The target was dihydrofolate reductase from an unclassified Mycoplasma, and the site lay where one of its helices runs beside a strand and the loop that follows it.

Target sequence: MVKMIVAVGPNWLIGKGNKLAWKNPVELAFFRRMTLGQSLLWGQNTFANLPGRLTDRTHYVLSDRPLKNADHILNSTDQVVKLFKKFDQDQKDIFISGGKSVYEQFYPYAQEIYVSQVDTKAQGDVFLKIDLSKHRKDLFFRGDGFEVFLYRKKFDG

Starting minibinder, 88 residues: VEELLRLINEVIDAIDALPEPTPADKRLRELAVELRAKVRARENIKPAFKAFIRHFVAQDLPNHIFYAAIRANNKAAELIEQGVFPSN

A model of the two together, with the target as the first chain:
């Protein structure tokens, strides 16, 4: 199953430059726990700027160049779409994990979208622009300083 | 409140069903029991609730226990917000 996981501030804020715009240790722990043992899809800039390698995960990176610590490099959107089909066939999960371009390009493929709405006054300059108005929105997890909503596509008859 | 107690008991029962619980599983059980005691006594559950949430999100728990903990957490947070428990 293709899934997506993202933390957002006000107005879908996701970053300041190449970094998170806020710090919430409980939300970071939630992200790490949800993705533990999973496959993650990243854009090259977000992956290159991670503060460290997230261990016990398989990292797929959409990149036009090799990147240190990536487990797999994908160099086209066609390769990403083929990867999504393989994960669906194998009944395995992959999480679209950022950044902005990867989220906006591939969120239509996600059957489950986990959105952490972080209670923050932080300011930044990277905003996520996606349309979830036709998704079912359910409270998934009430955290400490954040809430997680699960968005699922409505079935078309 | 009865629904919250049922959900906390689901966490405890799931841990008790493990053949080889880890130290993280055992610690979650302790926190769940402590939370349950505060809920039964209708005391301020916020400190026990915060310890419970911080532990289960930070640990490598079996998935069925992690999701059971989420359900108990969400009901506890709902009742706290509704003012069901004292704040002191």
């Amino acid at each position: 199953m293709v899934k997506m996981i993202v933390a957002v501030g006000p107005n879908w804020l996701i970053g300041k430059g190449n970094k998170l715009a806020w710090k919430n240790p409980v939300e970071l722990a939630f992200f790490r726990r949800m993705t533990l043992g999973q496959s993650l899809l990243w854009g090259q800039n977000t992956f290159a700027n991670l503060p460290g390698r997230l261990t016990d995960r398989t990292h797929y990176v959409l990149s036009d160049r090799p990147l240190k610590n990536a487990d797999h490099i994908l160099n086209s959107t066609d390769q990403v779409v083929k990867l999504f089909k393989k994960f669906d066939q194998d009944q395995k999960d992959i999480f679209i994990s950022g950044g902005k371009s990867v989220y906006e390009q591939f969120y239509p493929y996600a059957q489950e979208i986990y959105v952490s709405q972080v209670d923050t006054k932080a300011q930044g300059d990277v905003f996520l622009k996606i349309d979830l108005s036709k998704h079912r929105k359910d409270l998934f997890f009430r955290g400490d300083g954040f809430e997680v909503f699960l968005y699922r596509k409505k079935f078309d008859g | 409140v009865e629904e919250l107690l049922r959900l906390i008991n689901e966490v405890i029962d799931a841990i008790d069903a493990l053949p080889e619980p880890t130290p993280a599983d055992k610690r979650l059980r302790e926190l769940a029991v402590e939370l349950r005691a505060k809920v039964r006594a209708r005391e301020n559950i916020k400190p026990a609730f915060k310890a419970f949430i911080r532990h289960f999100v930070a640990q490598d728990l079996p998935n069925h226990i992690f999701y059971a903990a989420i359900r108990a957490n969400n009901k506890a947070a709902e009742l706290i917000e509704q003012g069901v428990f004292p704040s002191n």

All structures, and all verdicts on whether an edit helped binding, hurt it or made no difference, were computed rather than measured.

The target's helix presented V26, A29, F30, R33 and M34, while its strand and loop presented F140, F141, R142, G143 and D144. The binder met them with helices 3 and 4 and the connecting loop. Each round edited the best design so far, called the baseline here.

In round 1, F49L with N63D left the design a stronger predicted binder. On binder helix 4, N63 had hydrogen-bonded to target R33, and aspartate turned that into a salt bridge by adding a negative charge at nearly the same size. Binder position 49 had no steady target contact before or after, so N63D was the likelier cause, though it was not tested alone. Both edits entered the baseline.

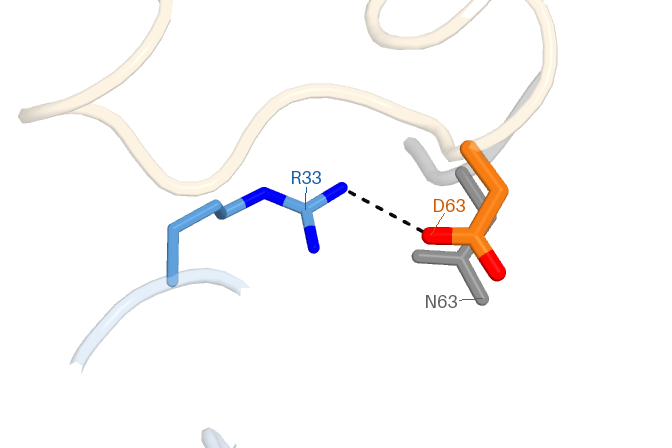
N63D beside target R33, with the old side chain in gray, the new one in orange and the target in blue. Each close-up shows one of several predicted models, with close polar atoms joined by dashes; the text goes by what most predictions agree on, which may be fewer bonds.

With F66A and N74M introduced in round 2, predicted affinity fell sharply. Binder F66 had nestled against target F30, R33 and M34, while binder N74 had hydrogen-bonded to the backbone of target F140 and R142. The variant could not be placed reliably on the target. Presumably alanine left a hollow and methionine could not replace the amide's hydrogen bonds. Neither edit was kept.

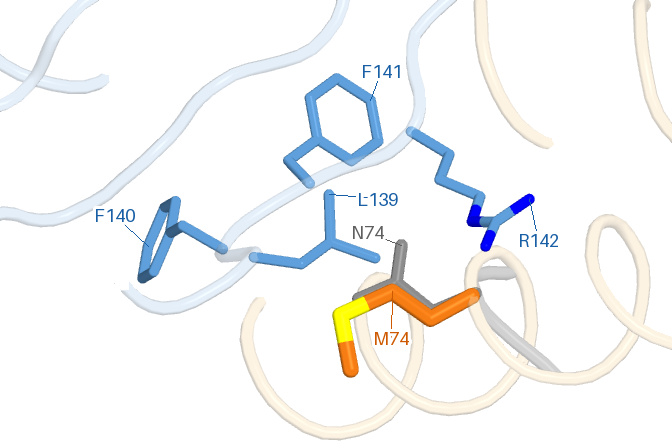
N74M laid onto the earlier pose, with target L139, F140, F141 and R142.

Edited by F66N alone in round 3, the binder was expected to bind far less strongly. No dependable bound arrangement emerged, and the baseline stood. This isolated binder position 66: a small polar amide was probably a poor substitute for a ring lying against target F30, M34 and the aliphatic stem of R33.

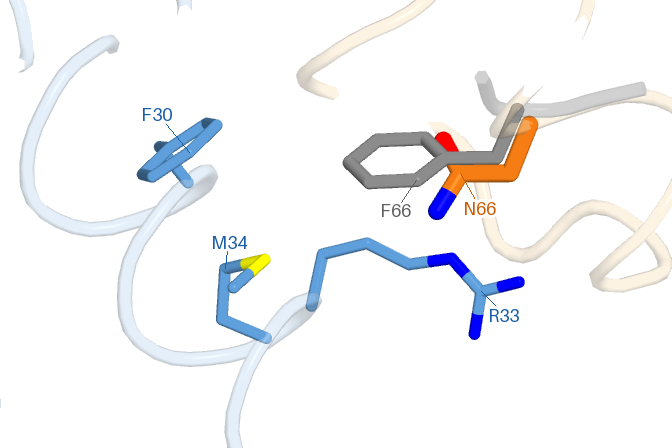
F66N with target F30, R33 and M34.

Round 4's variant, D60P with A77K and E78D, showed a gain in computed affinity. Binder A77 had simply rested on target R142. Lysine kept that contact, hydrogen-bonded to the backbone of target R142 and G143, and formed a salt bridge with target D144, which binder R54 gave up. Binder D78 paired with target R142, which the longer glutamate had only grazed, while binder P60 lost most of the old contact with target L36. Better charge pairing plausibly drove the gain, though no edit was isolated. All three were carried forward.

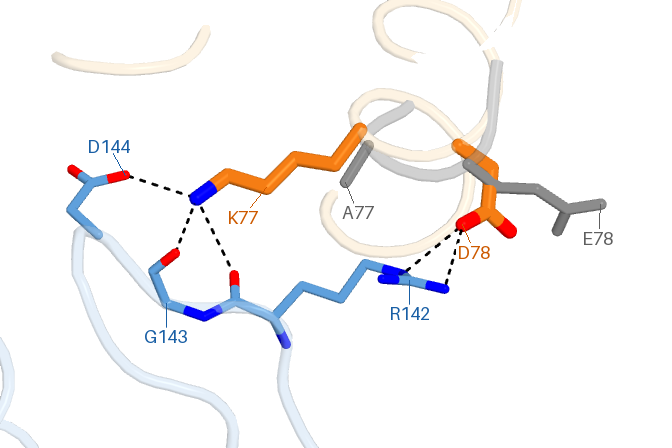
A77K and E78D with target R142, G143 and D144.

Round 5 combined L61H, F66N and D78W, and modelled engagement faded badly. Binder L61 had made a backbone hydrogen bond to target R33, and binder D78 a salt bridge to target R142, but the variant gave no trustworthy complex to compare. F66N had already been very damaging alone, so little could be concluded about the other two edits. The set was dropped.

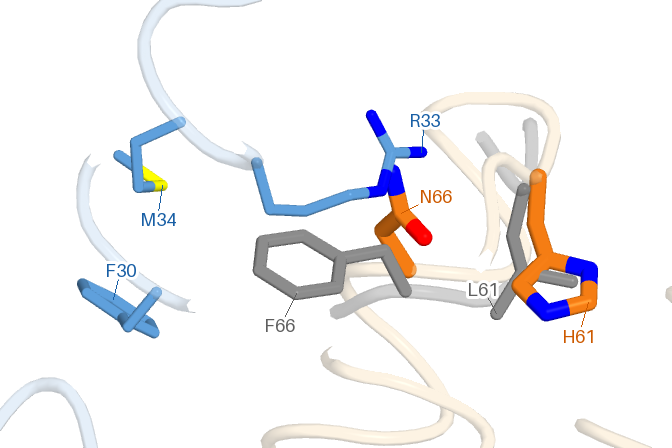
F66N and L61H with target F30, R33 and M34.

In round 6, the F56Q and K77Y variant was predicted to bind much worse. Binder F56 had packed against target F141, which glutamine hardly reached. Binder Y77 still leaned on target R142 but lacked lysine's backbone hydrogen bonds and its salt bridge to target D144. Binder K50 and R54 paired with D144 instead, apparently without making up for the losses. The baseline was unchanged.

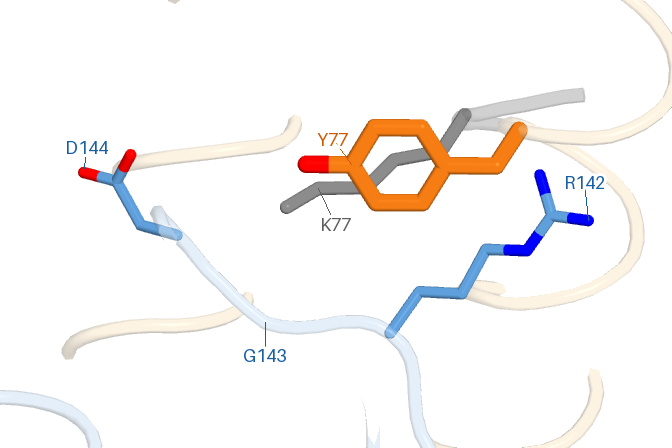
K77Y with target R142, G143 and D144.

In round 7, I53L made the design a stronger binder in the prediction. On binder helix 3, isoleucine had only brushed target V26, F141 and D144, whereas leucine settled onto F141, G143 and D144. Binder R54 also regained its salt bridge to target D144 and met V26, and binder V57 reached target F30. Moving the side chain's branch one carbon outward seemed to improve the fit without adding bulk. This became the baseline.

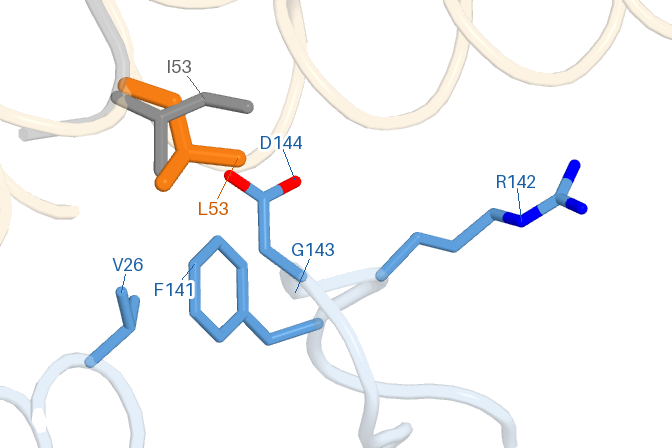
I53L with target V26, F141, R142, G143 and D144.

With L53H and N74E introduced in round 8, computed affinity dropped steeply. The variant had no convincing placement, so any explanation was inference. Histidine put a polar ring where leucine had fitted, and glutamate could not donate hydrogen bonds to the target's strand as asparagine could. Both were discarded.

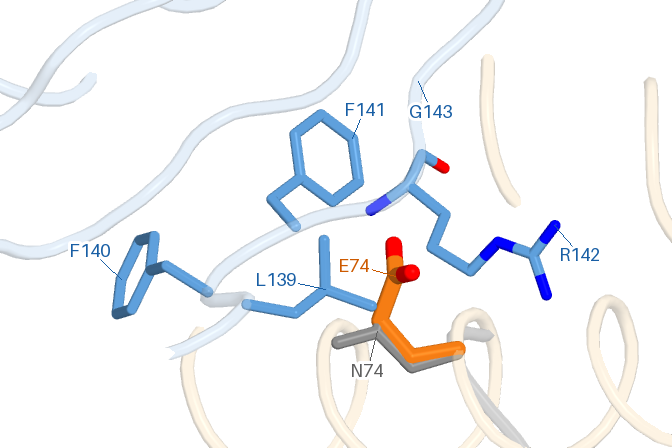
N74E laid onto the earlier pose, with target L139, F140, F141, R142 and G143.

Given V57M and K77E in round 9, the binder was expected to hold the target far more weakly. Binder V57 had sat against target A29 and F30, and binder K77 had paired with target D144. The new contacts were uncertain, but methionine may have crowded the target's helix, and glutamate may have been repelled by D144. The baseline stayed.

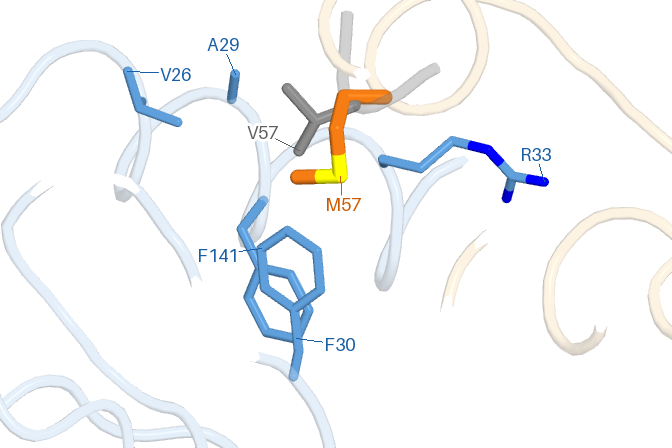
V57M with target V26, A29, F30, R33 and F141.

Round 10 tried Q59K, D63E and N74Q, for a large loss in predicted affinity. Binder Q59 had scarcely touched target R33, whereas binder D63 and N74 had made specific bonds to that arginine and to the target's strand, respectively. No reliable complex was found. Lengthening each of those two by one carbon may have spoiled the geometry despite preserving the chemistry. None of the edits was retained.

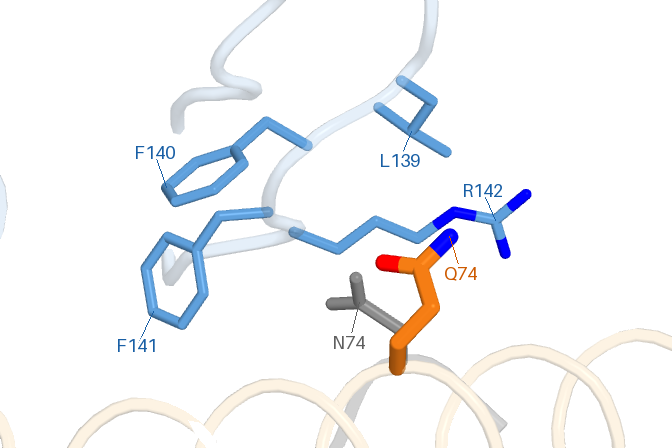
N74Q with target L139, F140, F141 and R142.

In round 11, the R54F, L61F and K77N variant's modelled engagement weakened greatly. Binder F61 kept the backbone hydrogen bond to target R33. Binder F54 lay against target V26 and D144, and binder N77 against target R142, but the salt bridges from both positions to D144 were gone. Stripping that acid of its positive partners was a plausible cause, and the variant was set aside.

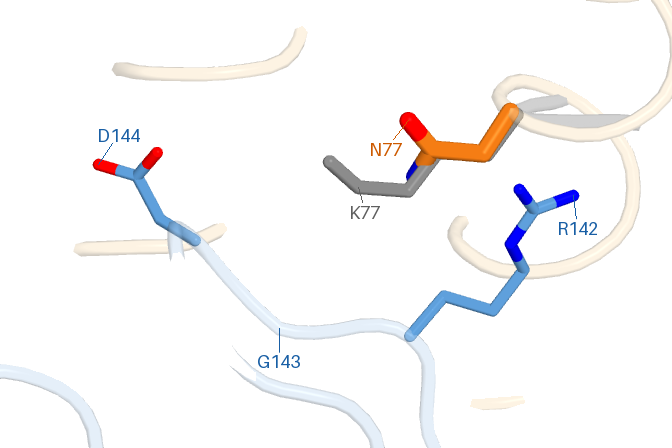
K77N with target R142, G143 and D144.

Round 12's L53Y variant bound much worse, by prediction. Tyrosine kept leucine's packing partners, added target V26 and hydrogen-bonded to the backbone of target D144. Meanwhile binder R54 lost its hold on V26 and D144, and binder K77's backbone hydrogen bond moved from target G143 to R142. The larger ring may have displaced its neighbours, though the contacts did not fully explain so large a loss. Leucine stayed.

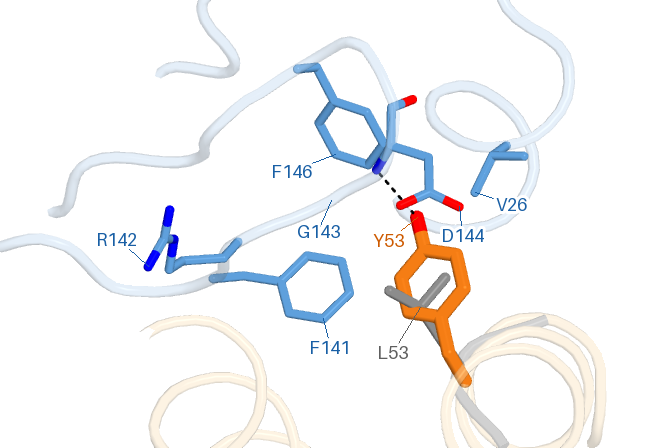
L53Y with target V26, F141, R142, G143, D144 and F146.

In round 13, L61E, F66Y and N74D left a far weaker predicted binder. Its position on the target could not be established. Aspartate matched binder N74 in size but lacked the amide's hydrogen-bond donor for the target's backbone, making it a reasonable suspect, although the edits near target R33 could also have contributed. Nothing was carried forward.

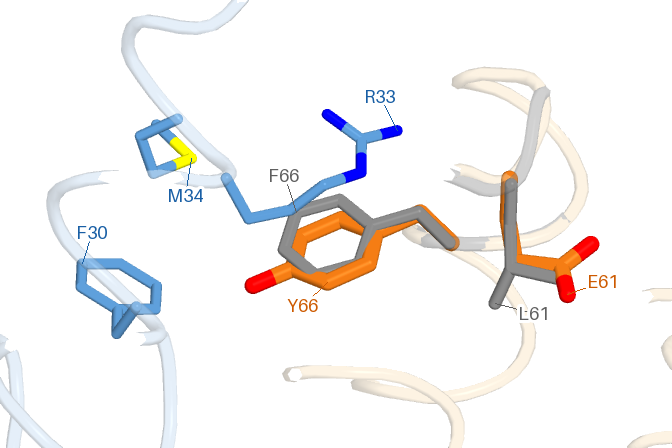
F66Y and L61E laid onto the earlier pose, with target F30, R33 and M34.

With A58F, F66Y and E81D introduced in round 14, computed affinity held about steady. Binder F58 covered target P25, V26 and A29, where alanine had just skimmed A29, and binder D81 turned a glancing contact with target R142 into a salt bridge. Binder Y66 kept target R33 and M34 but lost F30, and binder R54 lost target V26 and D144. Gains and losses may have cancelled. Tyrosine at 66 was tolerable in this company, but the baseline was not replaced.

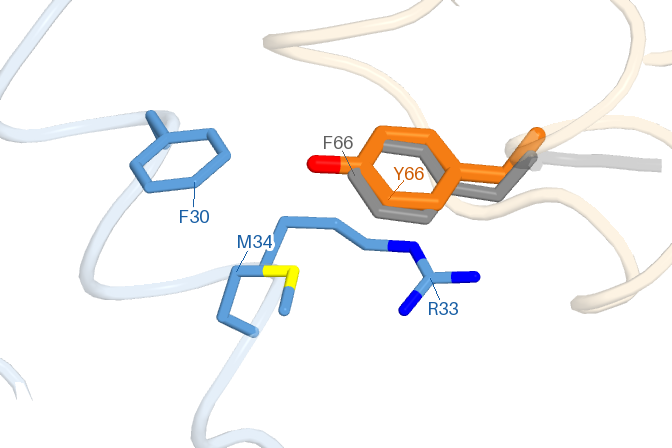
F66Y with target F30, R33 and M34.

Edited by L53I, F56I and F66A in round 15, the binder was expected to bind much less tightly. Binder I53 retained only target F141, binder I56 lost F141, and both I56 and A66 merely grazed target R33. Binder R54's salt bridge to target D144 also disappeared. Thinner hydrophobic packing across both binder helices was the likely reason, and the edits were rejected.

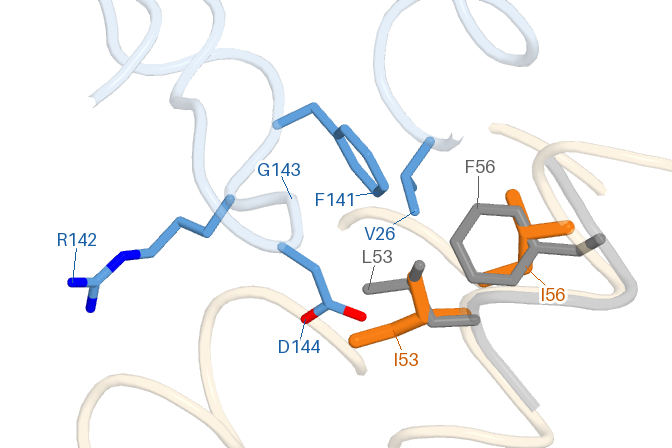
L53I and F56I with target V26, F141, R142, G143 and D144.

The best design overall was the baseline from round 7, carrying F49L, I53L, D60P, N63D, A77K and E78D. It was predicted to bind far better than the start, with a confidently modelled interface.

Final sequence: VEELLRLINEVIDAIDALPEPTPADKRLRELAVELRAKVRARENIKPALKAFLRHFVAQPLPDHIFYAAIRANNKAKDLIEQGVFPSN

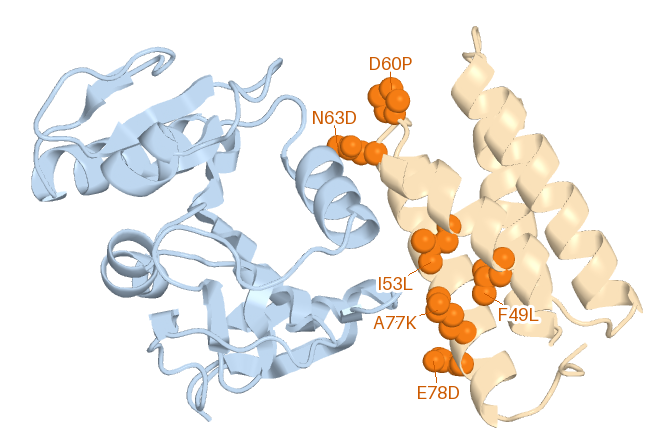
The whole final complex, with the target in pale blue, the binder in pale orange and side chains that differ from the start as orange spheres.

For this target, the predictions favored a hydrophobic centre bordered by matched charges. In the centre, binder L53, F56, V57, Y67 and I70 covered target A29, F30, F140 and F141, and an aromatic ring at binder position 66 lay against the target's helix. Binder N73 and N74 bonded to the strand's backbone, and the binder's loop made a backbone hydrogen bond to target R33 at position 61. At the border, the predictions favored short acids at binder positions 63 and 78 for target R33 and R142, and positive side chains at binder positions 77 and 54 for target D144.

They disfavored a small or small polar residue at binder position 66 and a bulky tyrosine at 53. Every variant that replaced binder F56, N74 or K77 also fared much worse, though always alongside other edits, so the cautious choice was to keep all three.